Interviewer: The target is a bacterial winged helix-turn-helix transcriptional regulator: MNQLFEALAHPTRREILELLKKGSATAGQIADRFDVSKPTMSAHFAKLRDAGLIHADKQGTSIVYSLNLSLLEEVLMAFMGRMGIAPEEKVGP

The starting nanobody, numbered sequentially, is: QWQLVESGGGLVQAGGSLRLSCTASGFPISDHIMGWYRQTAGNEREWVAFIGASGSTLYADSVKGRFTISRDNAKNTVYLQMNSLKPEDTAVYYCATTEIPLGSPPPIRPYWGQGTPVTVSS

This is the structural model for those sequences.
């Protein structure tokens, strides 16, 4: 649980997950979307992978990442349930 | 325009069953976390059950084993099967949806239906 919350704490890692909601992508495709160093991106992938939030599939010389949507949803639903979220105020359109 | 329309509420005796339905329009539920909340008079709304796009579910302790949430993406509809109903389950039941805004900084913003009242008599 703490490893999962740590993985979700960084905004770059949350953006990686948002990108992967649209479909799988190679490490290079993901890294091209961000203005950070290659070692920093590798550390982000490792934190997400070690938390189980992404899966890595080696395809030749490329690594393809995909989202573990069921785990991500379980964590978020548990957080919302534990916090007792029942919003009184709506941020409407 | 997004709309959520709840139905299936009513009066039922303790021990009975009801099935609530929530039909969405304006968006496909297939990409959303859907949920049911309920509100008793004079109290804040409390969550009852969630179902994710992946099919994962979560239930409040007070309803585990008695309520079942399900979804039918083809009908754009979420259901709450309520069995072994108790007078304490009396409430207005609300369907809700939320997105998971992981990469954008907007707050989590659930969208609510109008509610369907459920009364469980002893």

Designer: All structures and binding changes here are computed predictions, not measurements.

Interviewer: Take binder phenylalanine 50 to leucine, threonine 57 to arginine, isoleucine 100 to alanine and leucine 102 to aspartate. Phe50 meets target Met77 and Met80; Ile100 and Leu102 meet target Lys21, with Leu102 also against Leu17 and Leu72. Is affinity likely to rise or fall?

Designer: Likely to fall, with no reliable pose. Stripping hydrophobic surface from these contacts may be responsible.

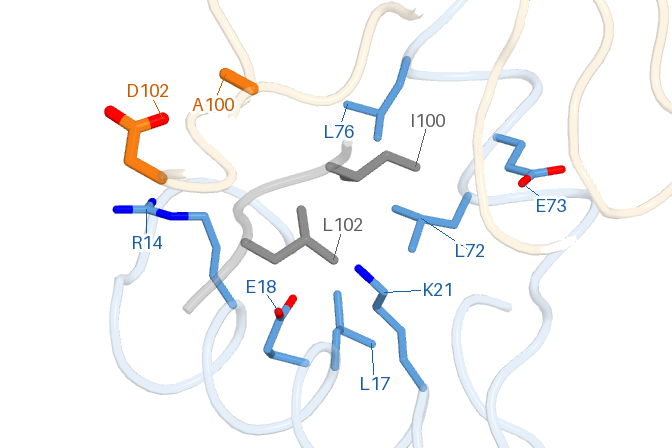
Leucine 102 to aspartate and isoleucine 100 to alanine overlaid on the earlier pose, old side chains gray, new orange, and target residues including Leu17 and Lys21 blue. In every panel, a dashed line is a polar contact in that particular model; the text follows the consensus of the predictions, so the two can differ.

Interviewer: Binder Ser56 grazes target Glu74. If serine 56 to tryptophan and phenylalanine 50 to alanine were the only differences, would binding hold?

Designer: No, it is predicted to decrease. Placement is uncertain, but alanine may leave the target methionines uncovered, or tryptophan may crowd their helix.

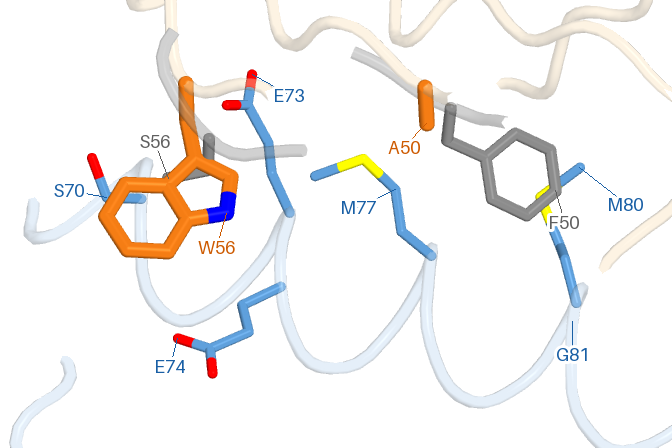
Serine 56 to tryptophan and phenylalanine 50 to alanine, with target Glu74, Met77 and Met80.

Interviewer: Binder Ala53 and Ser54 hydrogen-bond to target Glu73. Tag alanine 53 to arginine, serine 54 to alanine, proline 107 to isoleucine and arginine 109 to tyrosine: better, worse or tie?

Designer: Worse, as modelled. Without a trustworthy pose, crowding by the new arginine is only a guess.

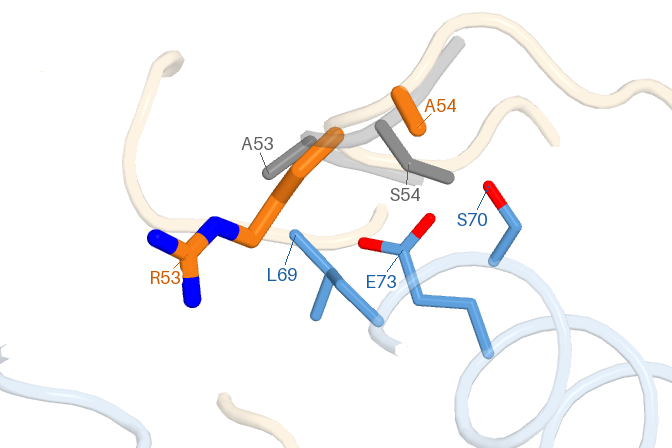
Serine 54 to alanine and alanine 53 to arginine, with target Ser70 and Glu73.

Interviewer: Binder Ile33 also touches both target methionines. How is recognition affected by isoleucine 33 to valine, phenylalanine 50 to tryptophan, isoleucine 100 to arginine and leucine 102 to proline?

Designer: Predicted recognition suffers. No clear pose emerges; reshaping several hydrophobic contacts together plausibly spoils the fit.

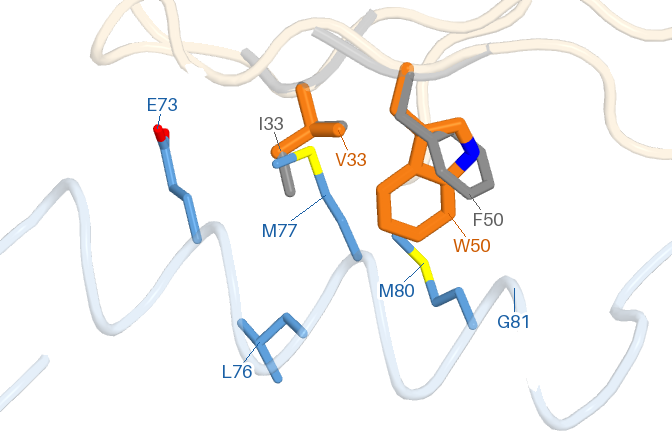
Phenylalanine 50 to tryptophan and isoleucine 33 to valine on the earlier pose, with target Met77 and Met80.

Interviewer: Binder Thr57 skims target Met77, and binder Arg109 skims target Val91. Suppose we have threonine 57 to aspartate and arginine 109 to glutamine. A poorer binder?

Designer: No, predicted to be about as good, though its placement is uncertain. Those light contacts may matter little. The starting design remains the incumbent.

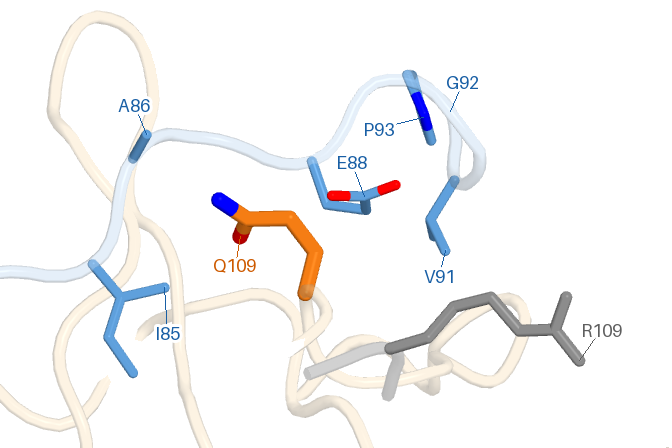
Arginine 109 to glutamine, with target Val91 and Gly92.

Interviewer: Binder Pro110 rests against target Pro87. Would alanine 53 to threonine, serine 54 to alanine, proline 101 to threonine and proline 110 to phenylalanine bind better or worse?

Designer: Far better, by prediction, and all four carry forward. Binder Thr53 adds hydrogen bonding and packing to target Glu73, perhaps replacing the bonds lost with serine. Binder Phe110 reaches target Met80 and Ile85, a greasy surface suited to an aromatic ring. No substitution can be credited alone.

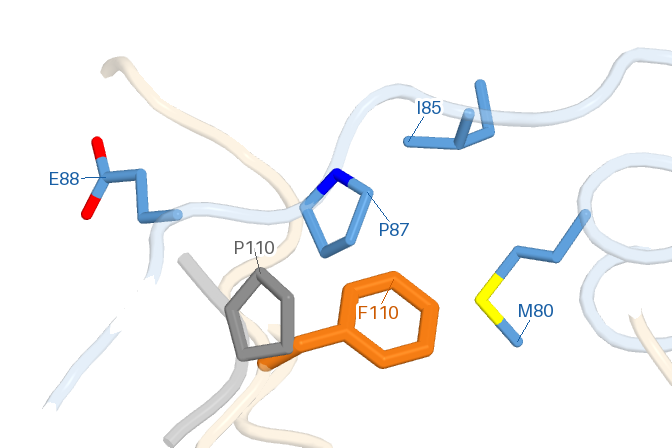
Proline 110 to phenylalanine, with target Met80, Ile85 and Pro87.

Interviewer: Binder Ala54 now brushes target Ser70, while binder Pro106 has no lasting contact. Assess alanine 54 to valine with proline 106 to isoleucine.

Designer: Likely to gain affinity; this becomes the incumbent. Binder Val54 settles against target Ser70, and binder Ile108 gains target Phe79, although Ile106 finds no steady partner. Closer packing may explain it.

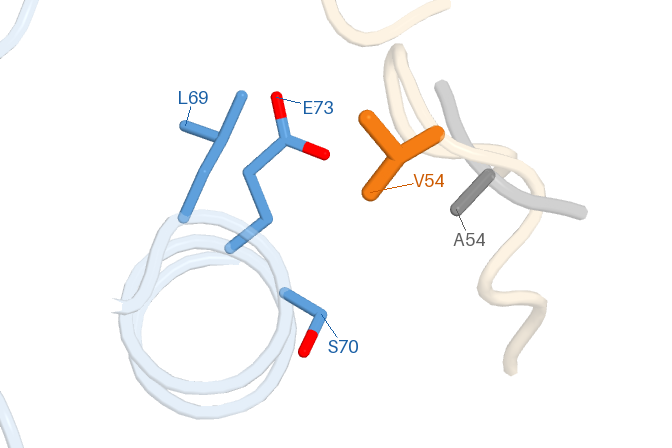
Alanine 54 to valine, with target Leu69, Ser70 and Glu73.

Interviewer: Binder Ile33 and Phe110 contact target Met80, Ser56 hydrogen-bonds to target Glu74, and Tyr111 touches target Val91. With isoleucine 33 to lysine, serine 56 to leucine, phenylalanine 110 to tyrosine and tyrosine 111 to phenylalanine, would binding stay the same?

Designer: No, predicted binding drops sharply, without a dependable pose. Charge beside the methionines or the loss of serine's hydroxyl could contribute.

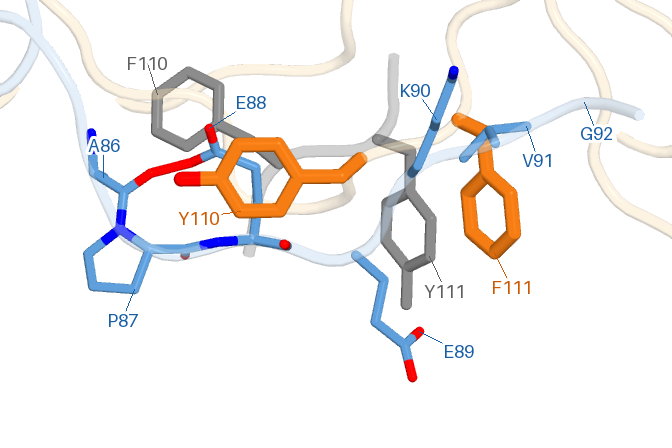
Phenylalanine 110 to tyrosine and tyrosine 111 to phenylalanine on the earlier pose, with target Pro87 and Val91.

Interviewer: Binder Arg109 currently lacks a steady partner. How would you tag valine 54 to alanine, serine 56 to asparagine, arginine 109 to aspartate and phenylalanine 110 to tyrosine?

Designer: Far worse, as computed. Binder Asp109 forms a salt bridge with target Lys90, but the hydrogen bond to target Glu74 goes, as does some packing on target Phe79 and Met80. The bridge apparently cannot compensate.

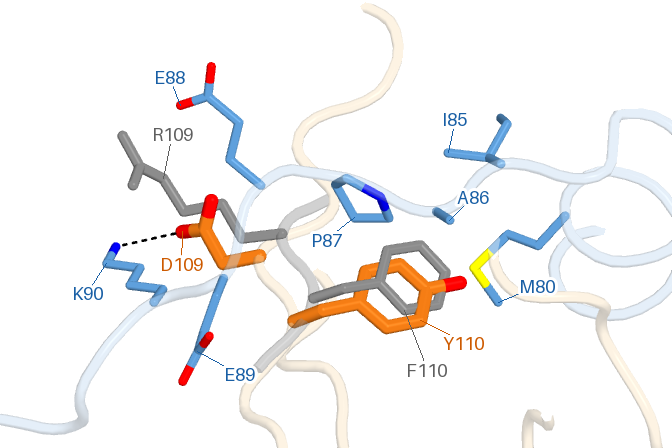
Phenylalanine 110 to tyrosine and arginine 109 to aspartate, with target Met80 and Lys90.

Interviewer: Binder Ser104 is also unengaged. What happens to recognition with valine 54 to alanine, serine 56 to asparagine, serine 104 to proline and phenylalanine 110 to histidine?

Designer: Modelled recognition suffers greatly. Binder His110 contacts target Pro87 and Glu88 but leaves Met80, and binder Ala54 releases target Ser70. Smaller or more polar side chains may cover these spots poorly.

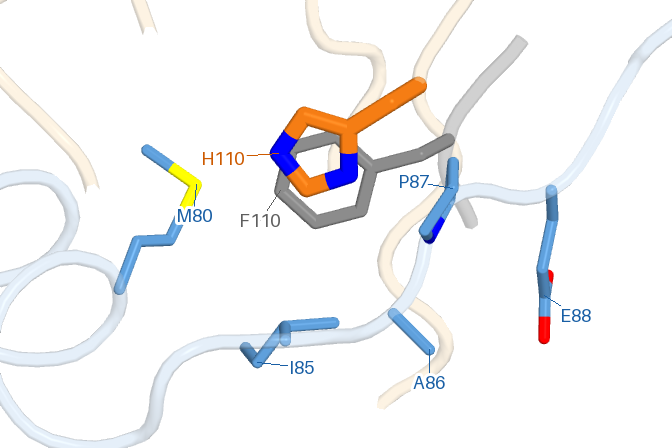
Phenylalanine 110 to histidine, with target Met80, Pro87 and Glu88.

Interviewer: Suppose only those unengaged residues change: serine 104 to proline and arginine 109 to aspartate. Is the binder poorer?

Designer: Yes, much poorer in the prediction. Binder Asp109 touches target Lys90 and Pro104 grazes target Arg14, while binder Ile33 loses target Glu73. These small changes do not explain so large a drop.

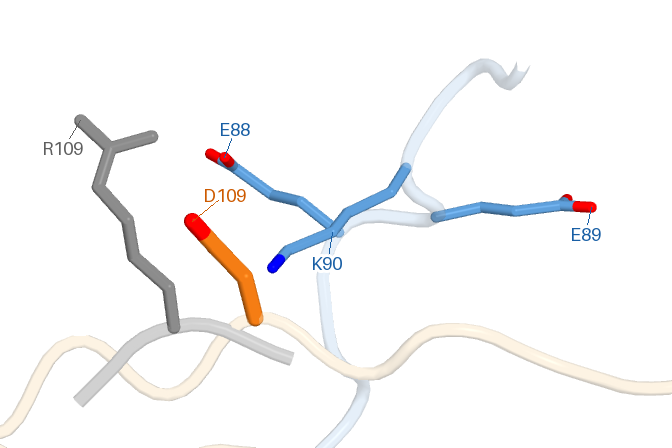
Arginine 109 to aspartate, with target Glu88, Glu89 and Lys90.

Interviewer: Binder Ile100 contacts target Lys21 and Leu76; binder Ile106 and Pro107 hold nothing steadily. Would isoleucine 100 to valine, serine 104 to proline, isoleucine 106 to tryptophan and proline 107 to isoleucine bind better or worse?

Designer: Better, the prediction says, making this the incumbent. The pose shifts. Binder Trp106 nestles among target Leu8, Arg14, Leu76, Val91 and Gly92, forming backbone hydrogen bonds with the last two. Binder Pro104 meets target Pro11 and Glu15, Ile107 meets target Glu88, and Val100 keeps target Leu76. Binder Ile108 pairs backbones with target Glu89. The broad indole ring plausibly anchors CDR3 between the target's helices and strand, though its effect is not isolated.

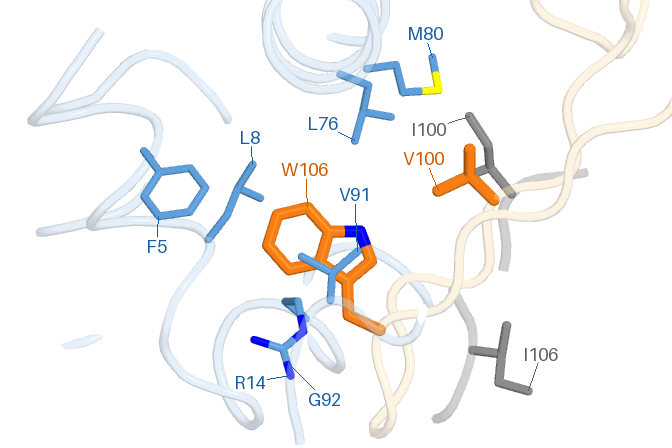
Isoleucine 106 to tryptophan and isoleucine 100 to valine, old binder overlaid on the new pose, with target Leu8, Arg14 and Leu76.

Interviewer: Binder Pro105 now touches target Lys90 and Pro93. Assess proline 105 to alanine, tryptophan 106 to isoleucine, isoleucine 107 to lysine and phenylalanine 110 to tyrosine.

Designer: Likely to lose affinity. Binder Ile106 retains only target Arg14, and backbone bonds to target Glu89, Val91 and Gly92 vanish. A new one from binder Tyr110 to target Lys90 seems insufficient.

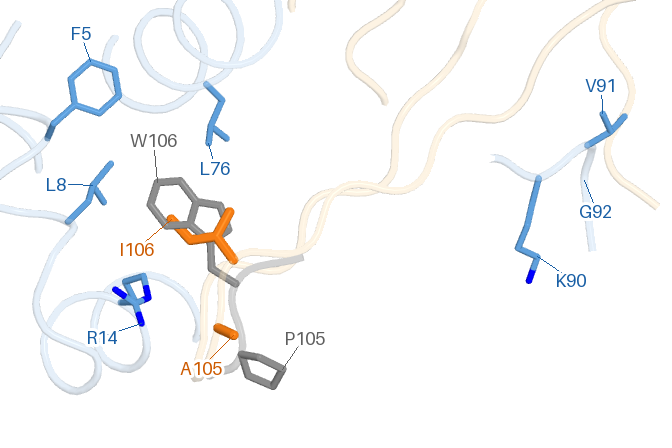
Tryptophan 106 to isoleucine and proline 105 to alanine, with target Leu8, Arg14 and Val91.

Interviewer: Binder Thr53 holds target Glu73, and Leu102 lies against target Arg14, Leu17 and Glu18. Would binding be unchanged by threonine 53 to lysine, leucine 102 to asparagine, isoleucine 107 to lysine and phenylalanine 110 to methionine?

Designer: No, it is expected to fall steeply. The pose is unresolved, but disturbing several separate footholds at once may be too much.

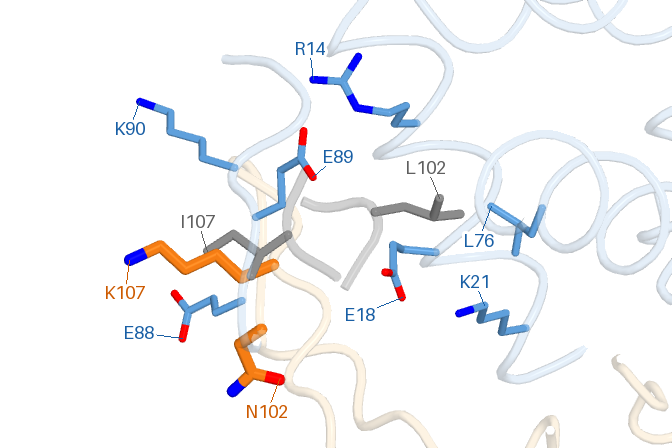
Leucine 102 to asparagine and isoleucine 107 to lysine on the earlier pose, with target Arg14, Glu18 and Glu88.

Interviewer: Binder Arg109 now forms a salt bridge with target Glu88; binder Pro28 has no stable contact. Tag proline 28 to serine, valine 54 to alanine, tryptophan 106 to isoleucine and arginine 109 to aspartate.

Designer: Worse, as predicted. Binder Asp109 bridges to target Lys90 instead, and Ile106 again reaches only target Arg14. Isoleucine probably cannot span the space tryptophan fills.

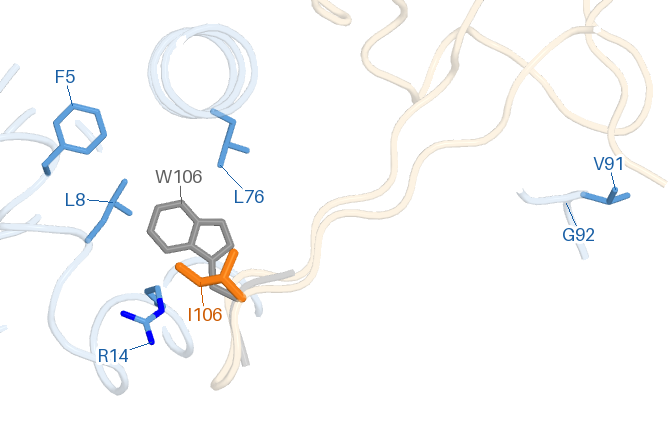
Tryptophan 106 to isoleucine, with target Leu8, Arg14 and Leu76.

Interviewer: Binder Gly52 lightly touches target Glu73 and Met77. Help me understand how glycine 52 to isoleucine with tryptophan 106 to tyrosine affects recognition.

Designer: Predicted recognition suffers badly, with no convincing pose. Isoleucine may crowd the helix, or tyrosine may fill the pocket poorly; this design cannot separate the two.

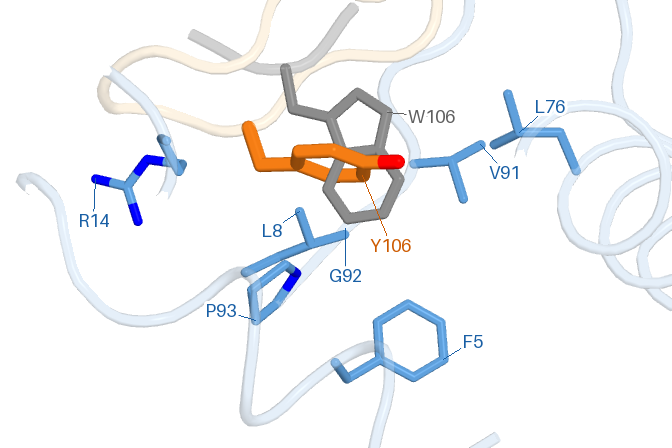
Tryptophan 106 to tyrosine, with target Leu8, Arg14 and Val91.

Interviewer: Suppose those CDR3 contacts with the helices and strand change through leucine 102 to glutamate, proline 105 to phenylalanine, tryptophan 106 to methionine and isoleucine 107 to asparagine. A poorer binder?

Designer: Yes, far poorer as modelled. The pose shifts and binder positions 105 to 107 disengage. Binder Glu102 merely brushes target Glu18, where like charges may repel.

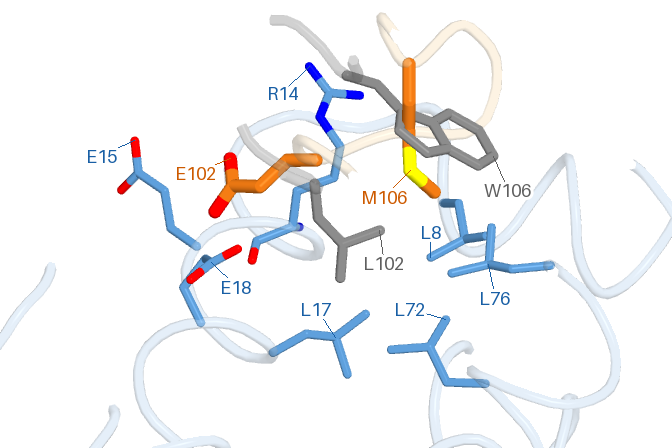
Tryptophan 106 to methionine and leucine 102 to glutamate, with target Arg14, Leu17 and Glu18.

Interviewer: Which design is best overall?

Designer: The incumbent, carrying Thr53, Val54, Val100, Thr101, Pro104, Trp106, Ile107 and Phe110. It is predicted to bind far better than the start, with moderate confidence in its interface: QWQLVESGGGLVQAGGSLRLSCTASGFPISDHIMGWYRQTAGNEREWVAFIGTVGSTLYADSVKGRFTISRDNAKNTVYLQMNSLKPEDTAVYYCATTEVTLGPPWIIRFYWGQGTPVTVSS

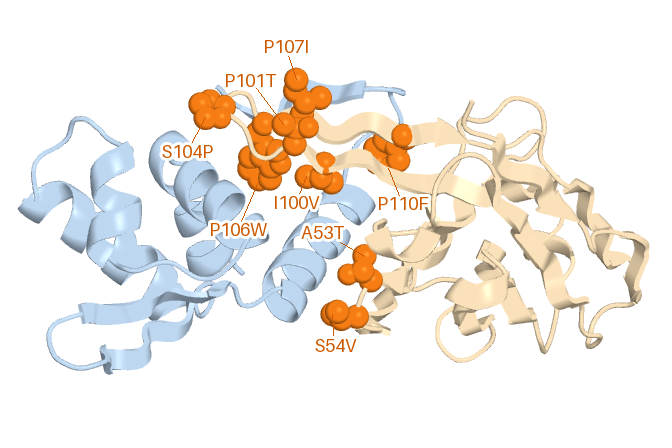
The final complex, target pale blue and binder pale orange, with side chains that differ from the start as orange spheres.

Interviewer: What does this target want from a binder?

Designer: The predictions favor hydrophobic cover over the target's Met77 and Met80 patch, from binder Ile33, Phe50, Leu58, Ile108 and Phe110. At its polar edge they favor compact residues: binder Thr53 and Ser56 hydrogen-bonding to target Glu73 and Glu74, and Val54 against target Ser70. In CDR3 they favor leucine at 102, a large aromatic tryptophan at 106, backbone pairing with the target strand, and Arg109 beside target Glu88.

They disfavor designs with charge at binder 33, polar residues at 102, long basic side chains at 53, aspartate at 109, smaller residues replacing Trp106, or replacements for Phe50 and Phe110. Since the substitutions always come in groups, each preference remains an inference.